# Recognition of an AraC-type domain by an antibody Fv

The target was an AraC-type arabinose-binding/dimerisation domain-containing protein: MRWDELRGSREDRPTLMIKKLIRFLGCVVQIHKFAAADREGCFHTHPAWALRVVLWGGYVEETGCGRWRVWFPGRIGIVRPSYEHRIAGLMNGKSSWSLWVRGPKVAPIKLRGY

The starting Fv had heavy (HC) and light (LC) chains, each numbered sequentially: VH: QVQLQESGPGLVAPSQSLSITCTVSGFSLTDYLDNWVRQPPGKGLEWLGMIRGLGTTSYNSALKSRLSISKDNSKSQVFLKMNSLHTDDTARYYCARSKHPIYDYWGQGTTLTVSS VL: DIVLTQSPASLSASVGETVTITCRASGNLDALLAWYQQKQGKSPQLLVYYANYLEDGVPSRFSGSGSGTQYSLKINSLQPDDFGSYYCQHQESYVGTFGGGTKLEIK

A model of the two together, with the target as the first chain:
């Protein structure tokens, strides 16, 4: 599978891999693979409102205010652009796959600790 | 092989200070959280504090004024220091590795007795 | 700070019985809860994590459940090796806490 975007808080490998599937009515349907947890202290925001659906694996996120949330397979949620988080851990230690339906971009991505 | 091993003085007089060392192998202290947990004889587990991969610490609020956790990444060692010891501090002291939020590997623990 | 209240504090049961141990939290844990077994003279060992995921090698007669502020550990068909102490644990915002423990004794 060829990935459209690779992102990362790590120097040695990407932490997030993105495949864009469909553009429809200003939205982009994407596959997200988290391949590693973000480095401690490396947080980001989002460019748009998005819907996330965890498909396989699952992950633990840390919010910018220090709260932890478990995103097990089947969990669905809305992400606002200002939502600051990092992937703190992968539940199976290997990877987590999500469907991501991104709306139109309305904000820059803010990075903290990179 | 992931291993953690605690070492300490065993017996200390009241009002003195405790220093316990956790020596780790099989993993890097920069990648994991290291936690200190104690257990008085016949009683339950009490979380004392932790040190992050980047070196930042968090402490049990009831004990914060007396605790200090530090580490030396190059020696693979984590240090617990506790001041102004009381007989109530008599316990088995464990170090345990965690990664969100599970403590998957524990040391065998080392016993501290605080007695005059 | 989150407070975990375990009940019962002690429990006597016979081999073959089914027991349930509870852990009540002072705030929502979002399933960030683990269960540990500690046998006499030994270090604690992980049984259950993320409220209901079983650690590799733990018998399937153990199960965890719960959400929000209420969590349980259930042990079906108790075996002699299951007697000991059980602790729930939560860690969030880099602050950890344990429940008070439940001592499970043979009747």
């Amino acid at each position: 599978m060829r990935w459209d975007e690779l992102r990362g808080s790590r120097e040695d490998r990407p932490t997030l891999m993105i495949k864009k599937l469909i553009r429809f009515l200003g939205c982009v349907v994407q596959i997200h693979k988290f391949a590693a947890a973000d480095r401690e202290g490396c947080f980001h925001t989002h460019p748009a409102w998005a819907l996330r659906v965890v498909l396989w694996g699952g992950y633990v996120e840390e919010t910018g205010c220090g709260r932890w949330r478990v995103w097990f397979p089947g969990r669905i949620g809305i992400v606002r652009p200002s939502y600051e988080h990092r992937i703190a851990g992968l539940m199976n230690g290997k990877s987590s796959w999500s469907l991501w339906v991104r709306g139109p971009k309305v904000a820059p991505i803010k990075l903290r600790g990179y | 092989q992931v291993q953690l091993q605690e070492s300490g003085p065993g017996l200390v007089a009241p009002s003195q200070s405790l220093s316990i060392t956790c020596t780790v192998s099989g993993f890097s202290l920069t990648d994991y959280l290291d936690n200190w947990v104690r257990q008085p004889p016949g009683k339950g587990l009490e979380w004392l504090g932790m040190i992050r991969g980047l070196g930042t610490t968090s402490y049990n609020s009831a004990l914060k004024s007396r605790l200090s956790i530090s580490k030396d990444n190059s020696k693979s060692q984590v240090f617990l220091k506790m001041n102004s010891l009381h007989t109530d501090d008599t316990a088995r002291y464990y170090c345990a590795r965690s990664k969100h939020p599970i403590y998957d590997y524990w040391g065998q623990g080392t016993t501290l007795t605080v007695s005059s | 700070d989150i407070v975990l209240t375990q009940s019962p504090a002690s429990l006597s049961a016979s081999v073959g019985e089914t027991v349930t141990i509870t852990c009540r939290a002072s705030g929502n844990l979002d399933a960030l809860l683990a269960w540990y077994q500690q046998k006499q003279g030994k270090s604690p060992q992980l049984l259950v994590y993320y409220a209901n995921y079983l650690e590799d090698g733990v018998p399937s007669r153990f199960s965890g459940s719960g959400s929000g502020t209420q969590y349980s550990l259930k042990i079906n068909s108790l075996q002699p090796d299951d007697f000991g102490s059980y602790y729930c644990q939560h860690q969030e915002s880099y602050v950890g806490t344990f429940g008070g423990g439940t001592k499970l004794e043979i009747k």

All structures and outcomes came from computational prediction, and none was confirmed by experiment.

## 1. LC L32I and Y50D

LC Leu32 originally lay against target Trp68 and Val70, and LC Tyr50 against target Val60, Val70 and Met91. The calculation strongly disfavored the double mutation and found no reliable binding arrangement. Placing a carboxylate against a hydrophobic patch was probably costly, although isoleucine may have contributed.

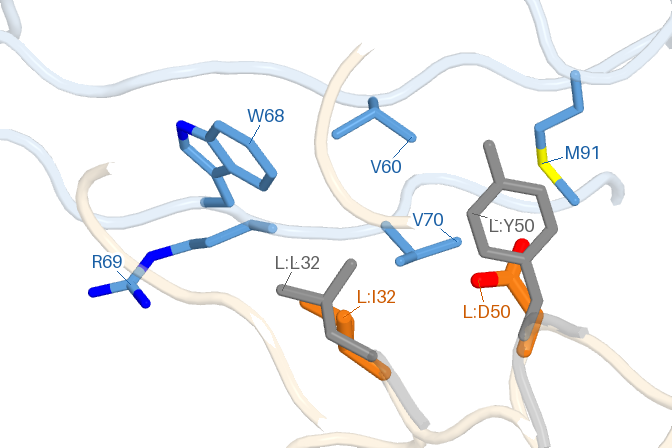
LC L32I and Y50D (old side chains gray, new orange), overlaid on the earlier pose beside target Val60, Trp68, Val70 and Met91 (blue). In every panel, a dashed line is a polar contact in that particular model; the description keeps to bonds found in a majority of the models.

## 2. LC A31Y and L32V

LC Ala31 had no persistent contact, while LC Leu32 touched target Trp68 and Val70. This pair was predicted to stabilize the complex, and the candidate became the template for further mutation. LC Tyr31 reached target Val70 and Phe72, and LC Val32 kept only Trp68. The added aromatic surface plausibly outweighed hydrogen bonds lost from LC Ser93 and Tyr94.

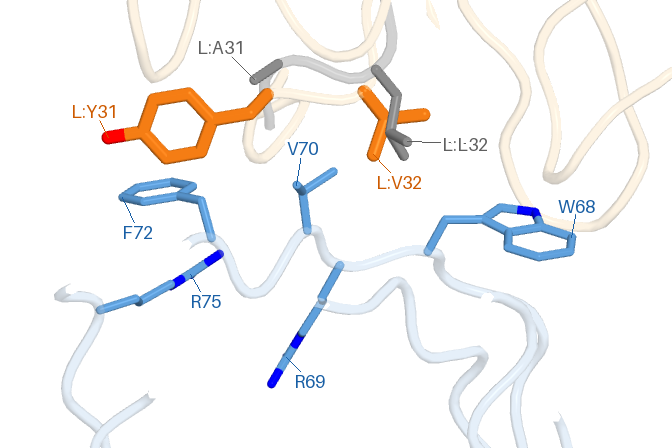
LC A31Y and L32V beside target Trp68, Val70 and Phe72.

## 3. HC P101I and LC Y94R

HC Pro101 and LC Tyr94 both contacted target Trp68, and the tyrosine also hydrogen-bonded to target Glu62. Predicted stability was essentially unchanged, so the template stood. Isoleucine preserved the Trp68 contact, but arginine only grazed target Cys65 and Gly66. New salt bridges from HC Arg52 to target Glu40 and Glu62 may have offset the losses.

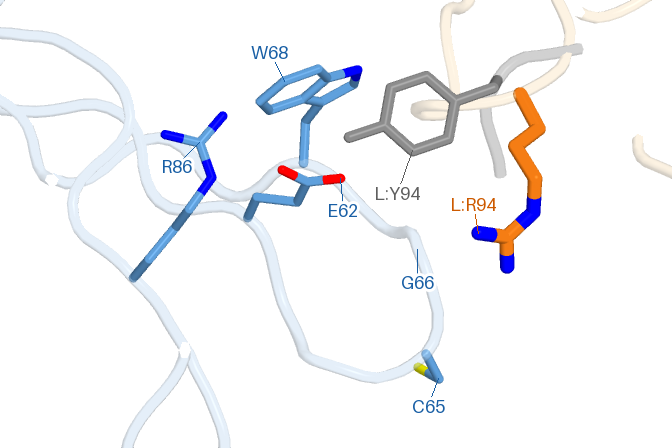
LC Y94R beside target Glu62, Cys65, Gly66 and Trp68.

## 4. LC V32I and Y50L

LC Val32 rested on target Trp68, and LC Tyr50 on target Val60, Val70 and Met91. The candidate was strongly disfavored by the calculation. Leucine retained the tyrosine's partners and isoleucine added Val70, so the contacts did not explain the result. Either side chain may have fitted poorly despite being hydrophobic.

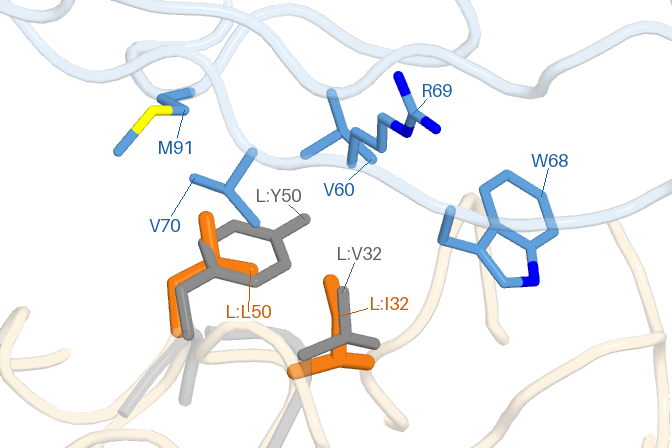
LC V32I and Y50L beside target Val60, Trp68, Val70 and Met91.

## 5. HC G53L and LC E92D

HC Gly53 hydrogen-bonded through its backbone to target Glu40, and LC Glu92 formed a salt bridge with target Arg67. The calculation favored this candidate, making it the new template. Both interactions survived, leucine added packing against Glu40, and LC Ser93 replaced LC Tyr94 in bonding to target Glu62. Either the extra packing or the rearranged hydrogen bonds could have supplied the gain.

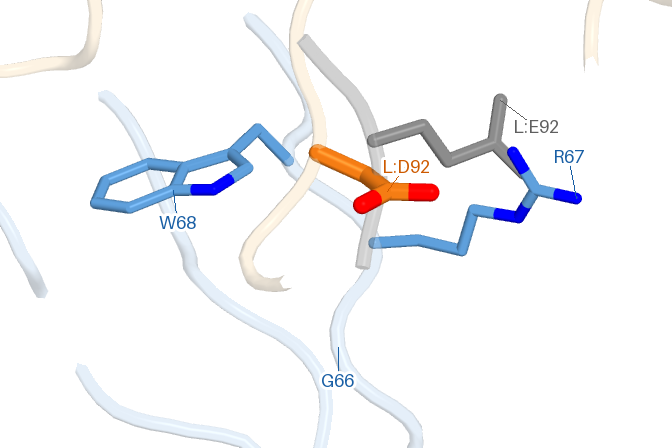
LC E92D beside target Gly66, Arg67 and Trp68.

## 6. HC L53R and LC L29F

HC Leu53 engaged target Glu40, whereas LC Leu29 merely brushed target Trp68. Together the mutations were predicted to destabilize the complex. Phenylalanine found no lasting partner. Arginine bonded to Glu40 but approached target Arg39, and HC Leu54 lost its hold on Glu40. Charge repulsion and that loss perhaps outweighed a new salt bridge from HC Asp31 to Arg39.

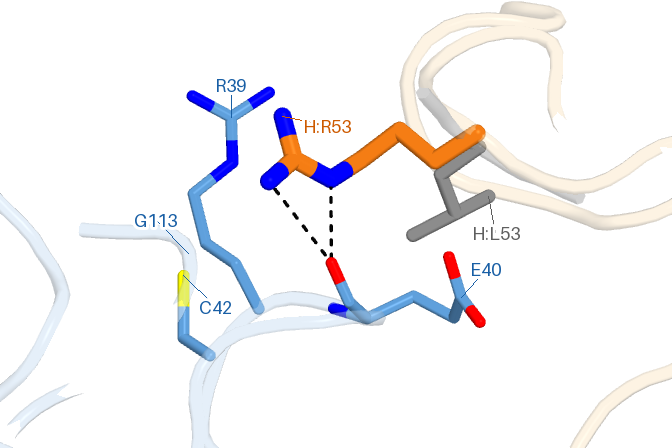
HC L53R beside target Arg39 and Glu40, with the earlier binder overlaid on the new pose.

## 7. HC L54Q and P101L, LC Y31W and D92E

In the template, HC Leu54 contacted target Glu40, HC Pro101 met Trp68, LC Tyr31 covered Val70, Phe72 and Arg75, and LC Asp92 paired with Arg67. The calculation showed no clear preference, and the template was retained. Glutamine largely withdrew from Glu40, while the other replacements kept their partners, suggesting that either large aromatic could serve at LC 31.

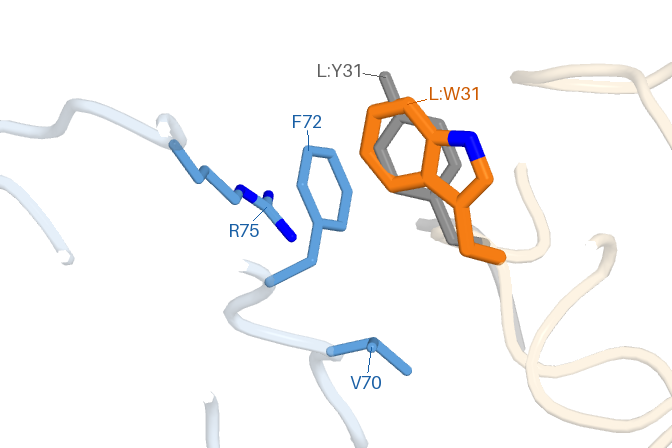
LC Y31W beside target Val70, Phe72 and Arg75.

## 8. HC L53Y and P101I, LC Y31A and V32N

HC Leu53 touched target Glu40, HC Pro101 and LC Val32 shared target Trp68, and LC Tyr31 spanned target Val70, Phe72 and Arg75. A large destabilization was predicted, with no dependable model of the complex. Removing the aromatic ring and putting a polar amide beside Trp68 were plausible causes, though neither was isolated.

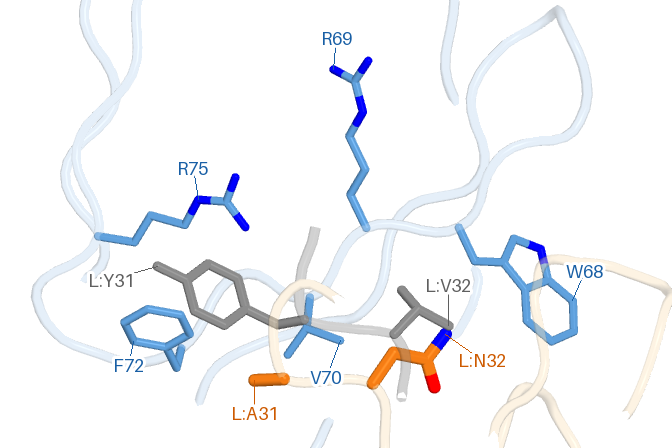
LC Y31A and V32N with target Trp68, Val70, Phe72 and Arg75.

## 9. HC L53I and P101L, LC L29F and Y50D

HC Leu53 met target Glu40, HC Pro101 and, marginally, LC Leu29 met target Trp68, and LC Tyr50 covered target Val60, Val70 and Met91. The calculation strongly disfavored the combination and could not place the Fv with confidence. As in candidate 1, suspicion fell on burying LC Asp50 against nonpolar side chains.

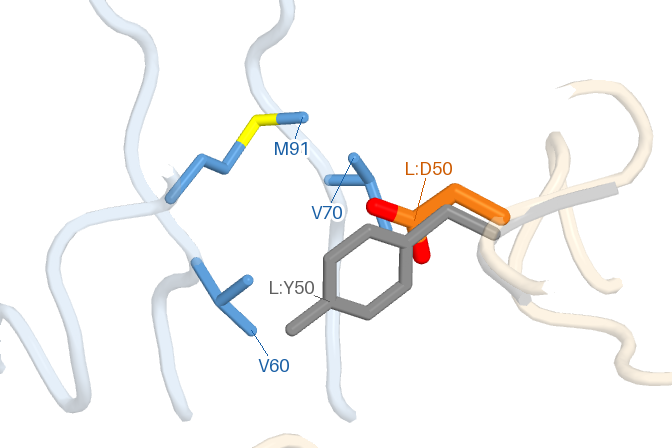
LC Y50D, overlaid on the earlier pose beside target Val60, Val70 and Met91.

## 10. HC L54Y and LC Y94I

HC Leu54 held target Glu40 through packing and a backbone hydrogen bond, and LC Tyr94 now leaned on target Gly66. Predicted stability hardly moved, leaving the template in place. The new tyrosine kept only the backbone bond, and isoleucine skimmed target Cys65. Neither original side chain appeared essential.

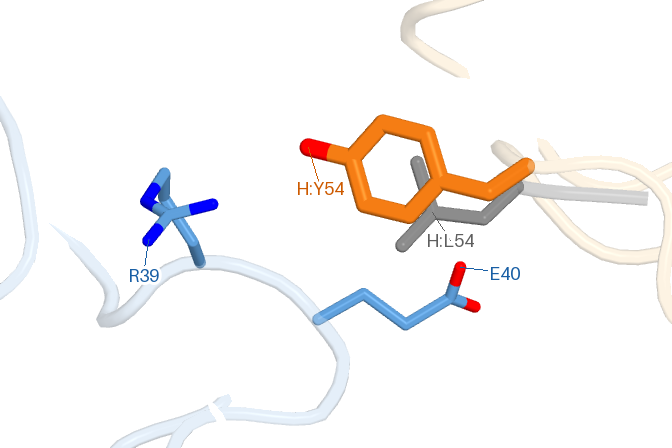
HC L54Y beside target Arg39 and Glu40.

## 11. HC L33E, H100N and P101L, LC V95Q

HC His100 touched target Val60 and Gly89 and hydrogen-bonded to the Ala88 backbone, while HC Pro101 contacted target Trp68. HC Leu33 and LC Val95 lacked consistent partners. Favored by the calculation, this candidate became the template. HC Asn100 preserved the hydrogen bond and nestled against target Val60, Trp68 and Ala88, and HC Leu101 stayed on Trp68. LC Asp30 gained a backbone-to-backbone bond with target Val70. The compact amide may have fitted better, although the mutations at HC 33 and LC 95, still without lasting contacts, could have acted indirectly.

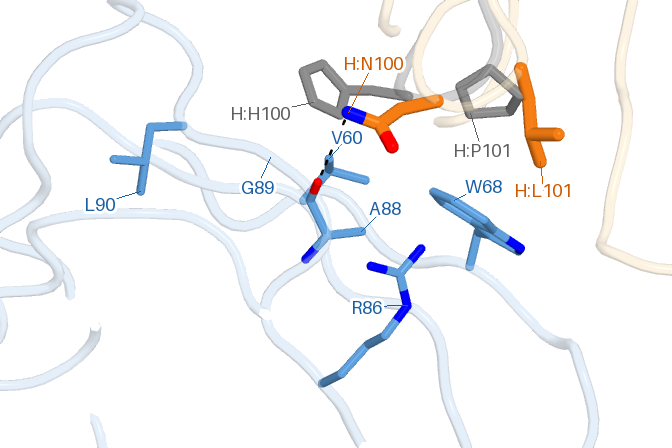
HC H100N and P101L beside target Val60, Trp68, Ala88 and Gly89.

## 12. HC L53Q and LC Y53F

HC Leu53 offered its backbone to target Glu40, and LC Tyr53 lay on target Met91. The computed effect was neutral, and neither mutation was kept. Phenylalanine additionally reached target Phe72, perhaps balancing the glutamine's looser contact with Glu40 and the lost bond from HC Asn100 to target Ala88.

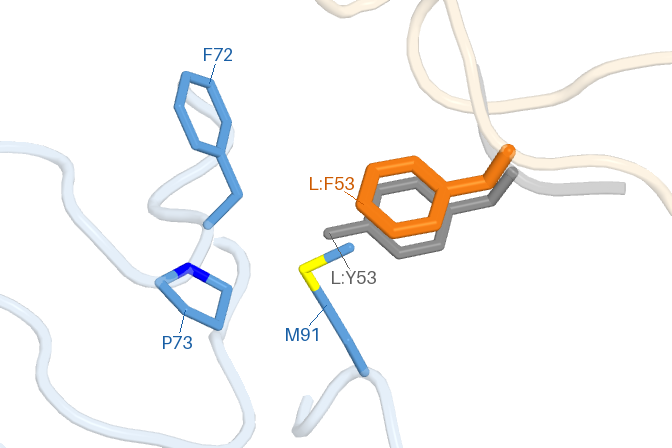
LC Y53F beside target Phe72, Pro73 and Met91.

## 13. HC L53E and LC S93G

HC Leu53 bonded to target Glu40, while LC Ser93 hydrogen-bonded to target Glu62, Gly66 and Trp68. These mutations were predicted to destabilize the complex greatly. Glutamate brought a negative charge close to Glu40, and glycine retained only the backbone pairing with Gly66. Repulsion and the missing hydroxyl probably both contributed.

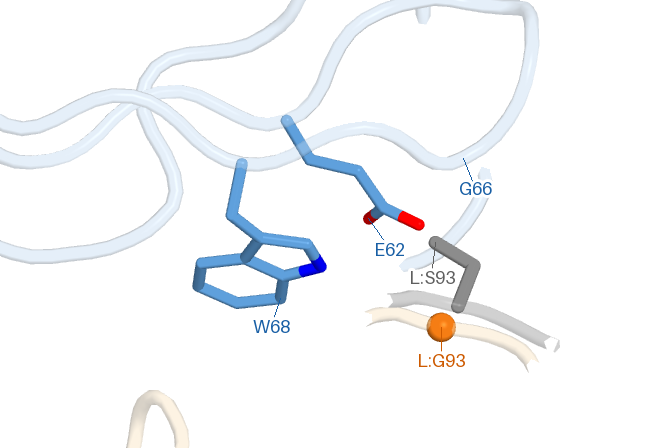
LC S93G beside target Glu62, Gly66 and Trp68.

## 14. HC L54N, LC D30Y, Y31V and S93H

HC Leu54 touched target Glu40, and LC Asp30 formed salt bridges with target Arg69 and Arg75. LC Tyr31 covered target Val70, Phe72 and Arg75, and LC Ser93 bonded to target Glu62, Gly66 and Trp68. The calculation strongly disfavored the set, and no trustworthy pose emerged. Charge pairing, aromatic packing and hydrogen bonding were presumably compromised together.

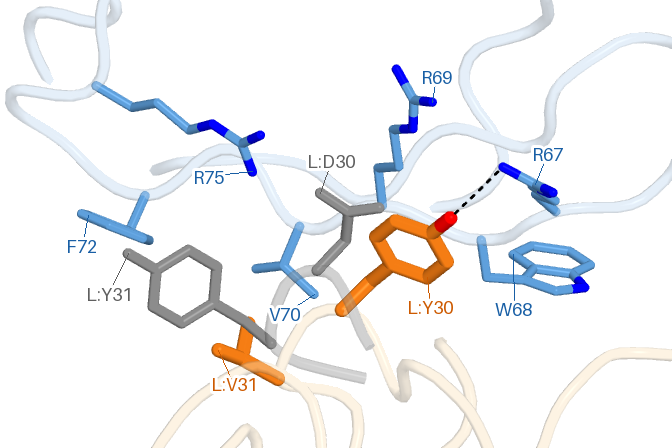
LC D30Y and Y31V with target Arg69, Val70, Phe72 and Arg75.

## 15. LC Y53V and Y94D

LC Tyr53 rested on target Met91, and LC Tyr94 on target Gly66. The calculation was indifferent to their replacement, so the template remained. Valine only glanced off target Phe72 and Met91, and aspartate off target Cys65, suggesting that both rings were dispensable.

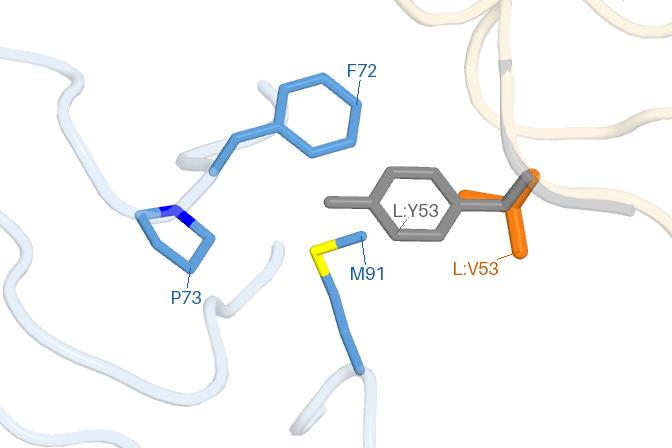
LC Y53V beside target Phe72, Pro73 and Met91.

## 16. HC N100L and LC D92M

HC Asn100 contacted target Val60 and Trp68 and bonded to the Ala88 backbone, while LC Asp92 by now only brushed target Gly66 and Trp68. The pair was disfavored by the calculation. Leucine touched target Ala88 and Gly89 without the hydrogen bond, methionine settled against target Arg67 and Trp68, and HC Arg52 lost its salt bridge to target Glu62. The new packing apparently failed to repay the polar losses.

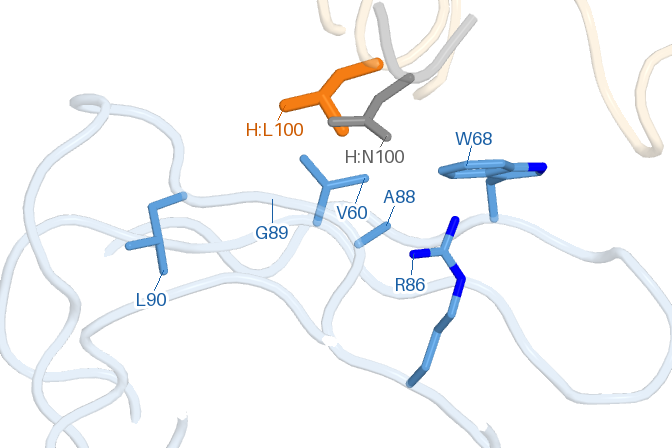
HC N100L beside target Val60, Trp68, Ala88 and Gly89.

## What the predictions favored

Candidate 11 was the best design, confidently modelled and strongly favored over the start. It carried HC L33E, G53L, H100N and P101L with LC A31Y, L32V, E92D and V95Q: VH: QVQLQESGPGLVAPSQSLSITCTVSGFSLTDYEDNWVRQPPGKGLEWLGMIRLLGTTSYNSALKSRLSISKDNSKSQVFLKMNSLHTDDTARYYCARSKNLIYDYWGQGTTLTVSS VL: DIVLTQSPASLSASVGETVTITCRASGNLDYVLAWYQQKQGKSPQLLVYYANYLEDGVPSRFSGSGSGTQYSLKINSLQPDDFGSYYCQHQDSYQGTFGGGTKLEIK

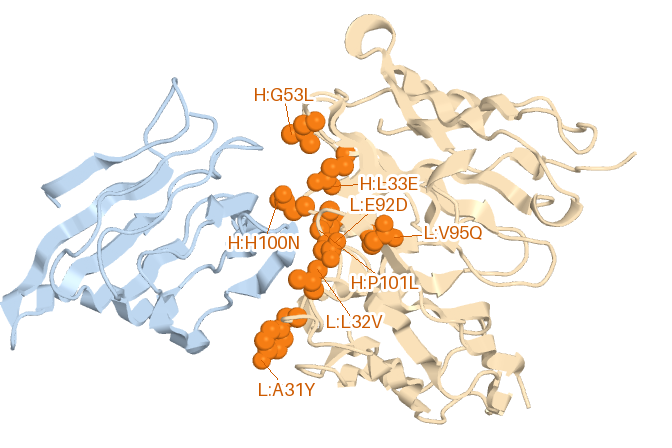
The final complex, with the target pale blue, the Fv pale orange and side chains differing from the start as orange spheres.

Mutations always came in groups, so individual preferences remained inferences. The predictions favored nonpolar cover for target Val60, Trp68, Val70 and Phe72: a large aromatic at LC 31, valine at LC 32, tyrosine at LC 50 and an aliphatic residue at HC 101. Around this patch they favored matched polar groups, with LC Asp30 facing target Arg69 and Arg75, HC Arg52 facing target Glu40 and Glu62, and small hydrogen-bonding side chains at LC 93 and HC 100. HC 54, LC 53 and LC 94 tolerated variety.

The changes to avoid, on these predictions, were aspartate or leucine at LC 50, isoleucine or asparagine at LC 32, a small residue at LC 31, either charge at HC 53 beside target Arg39 and Glu40, and loss of the polar contacts at LC 30, LC 93 and HC 100.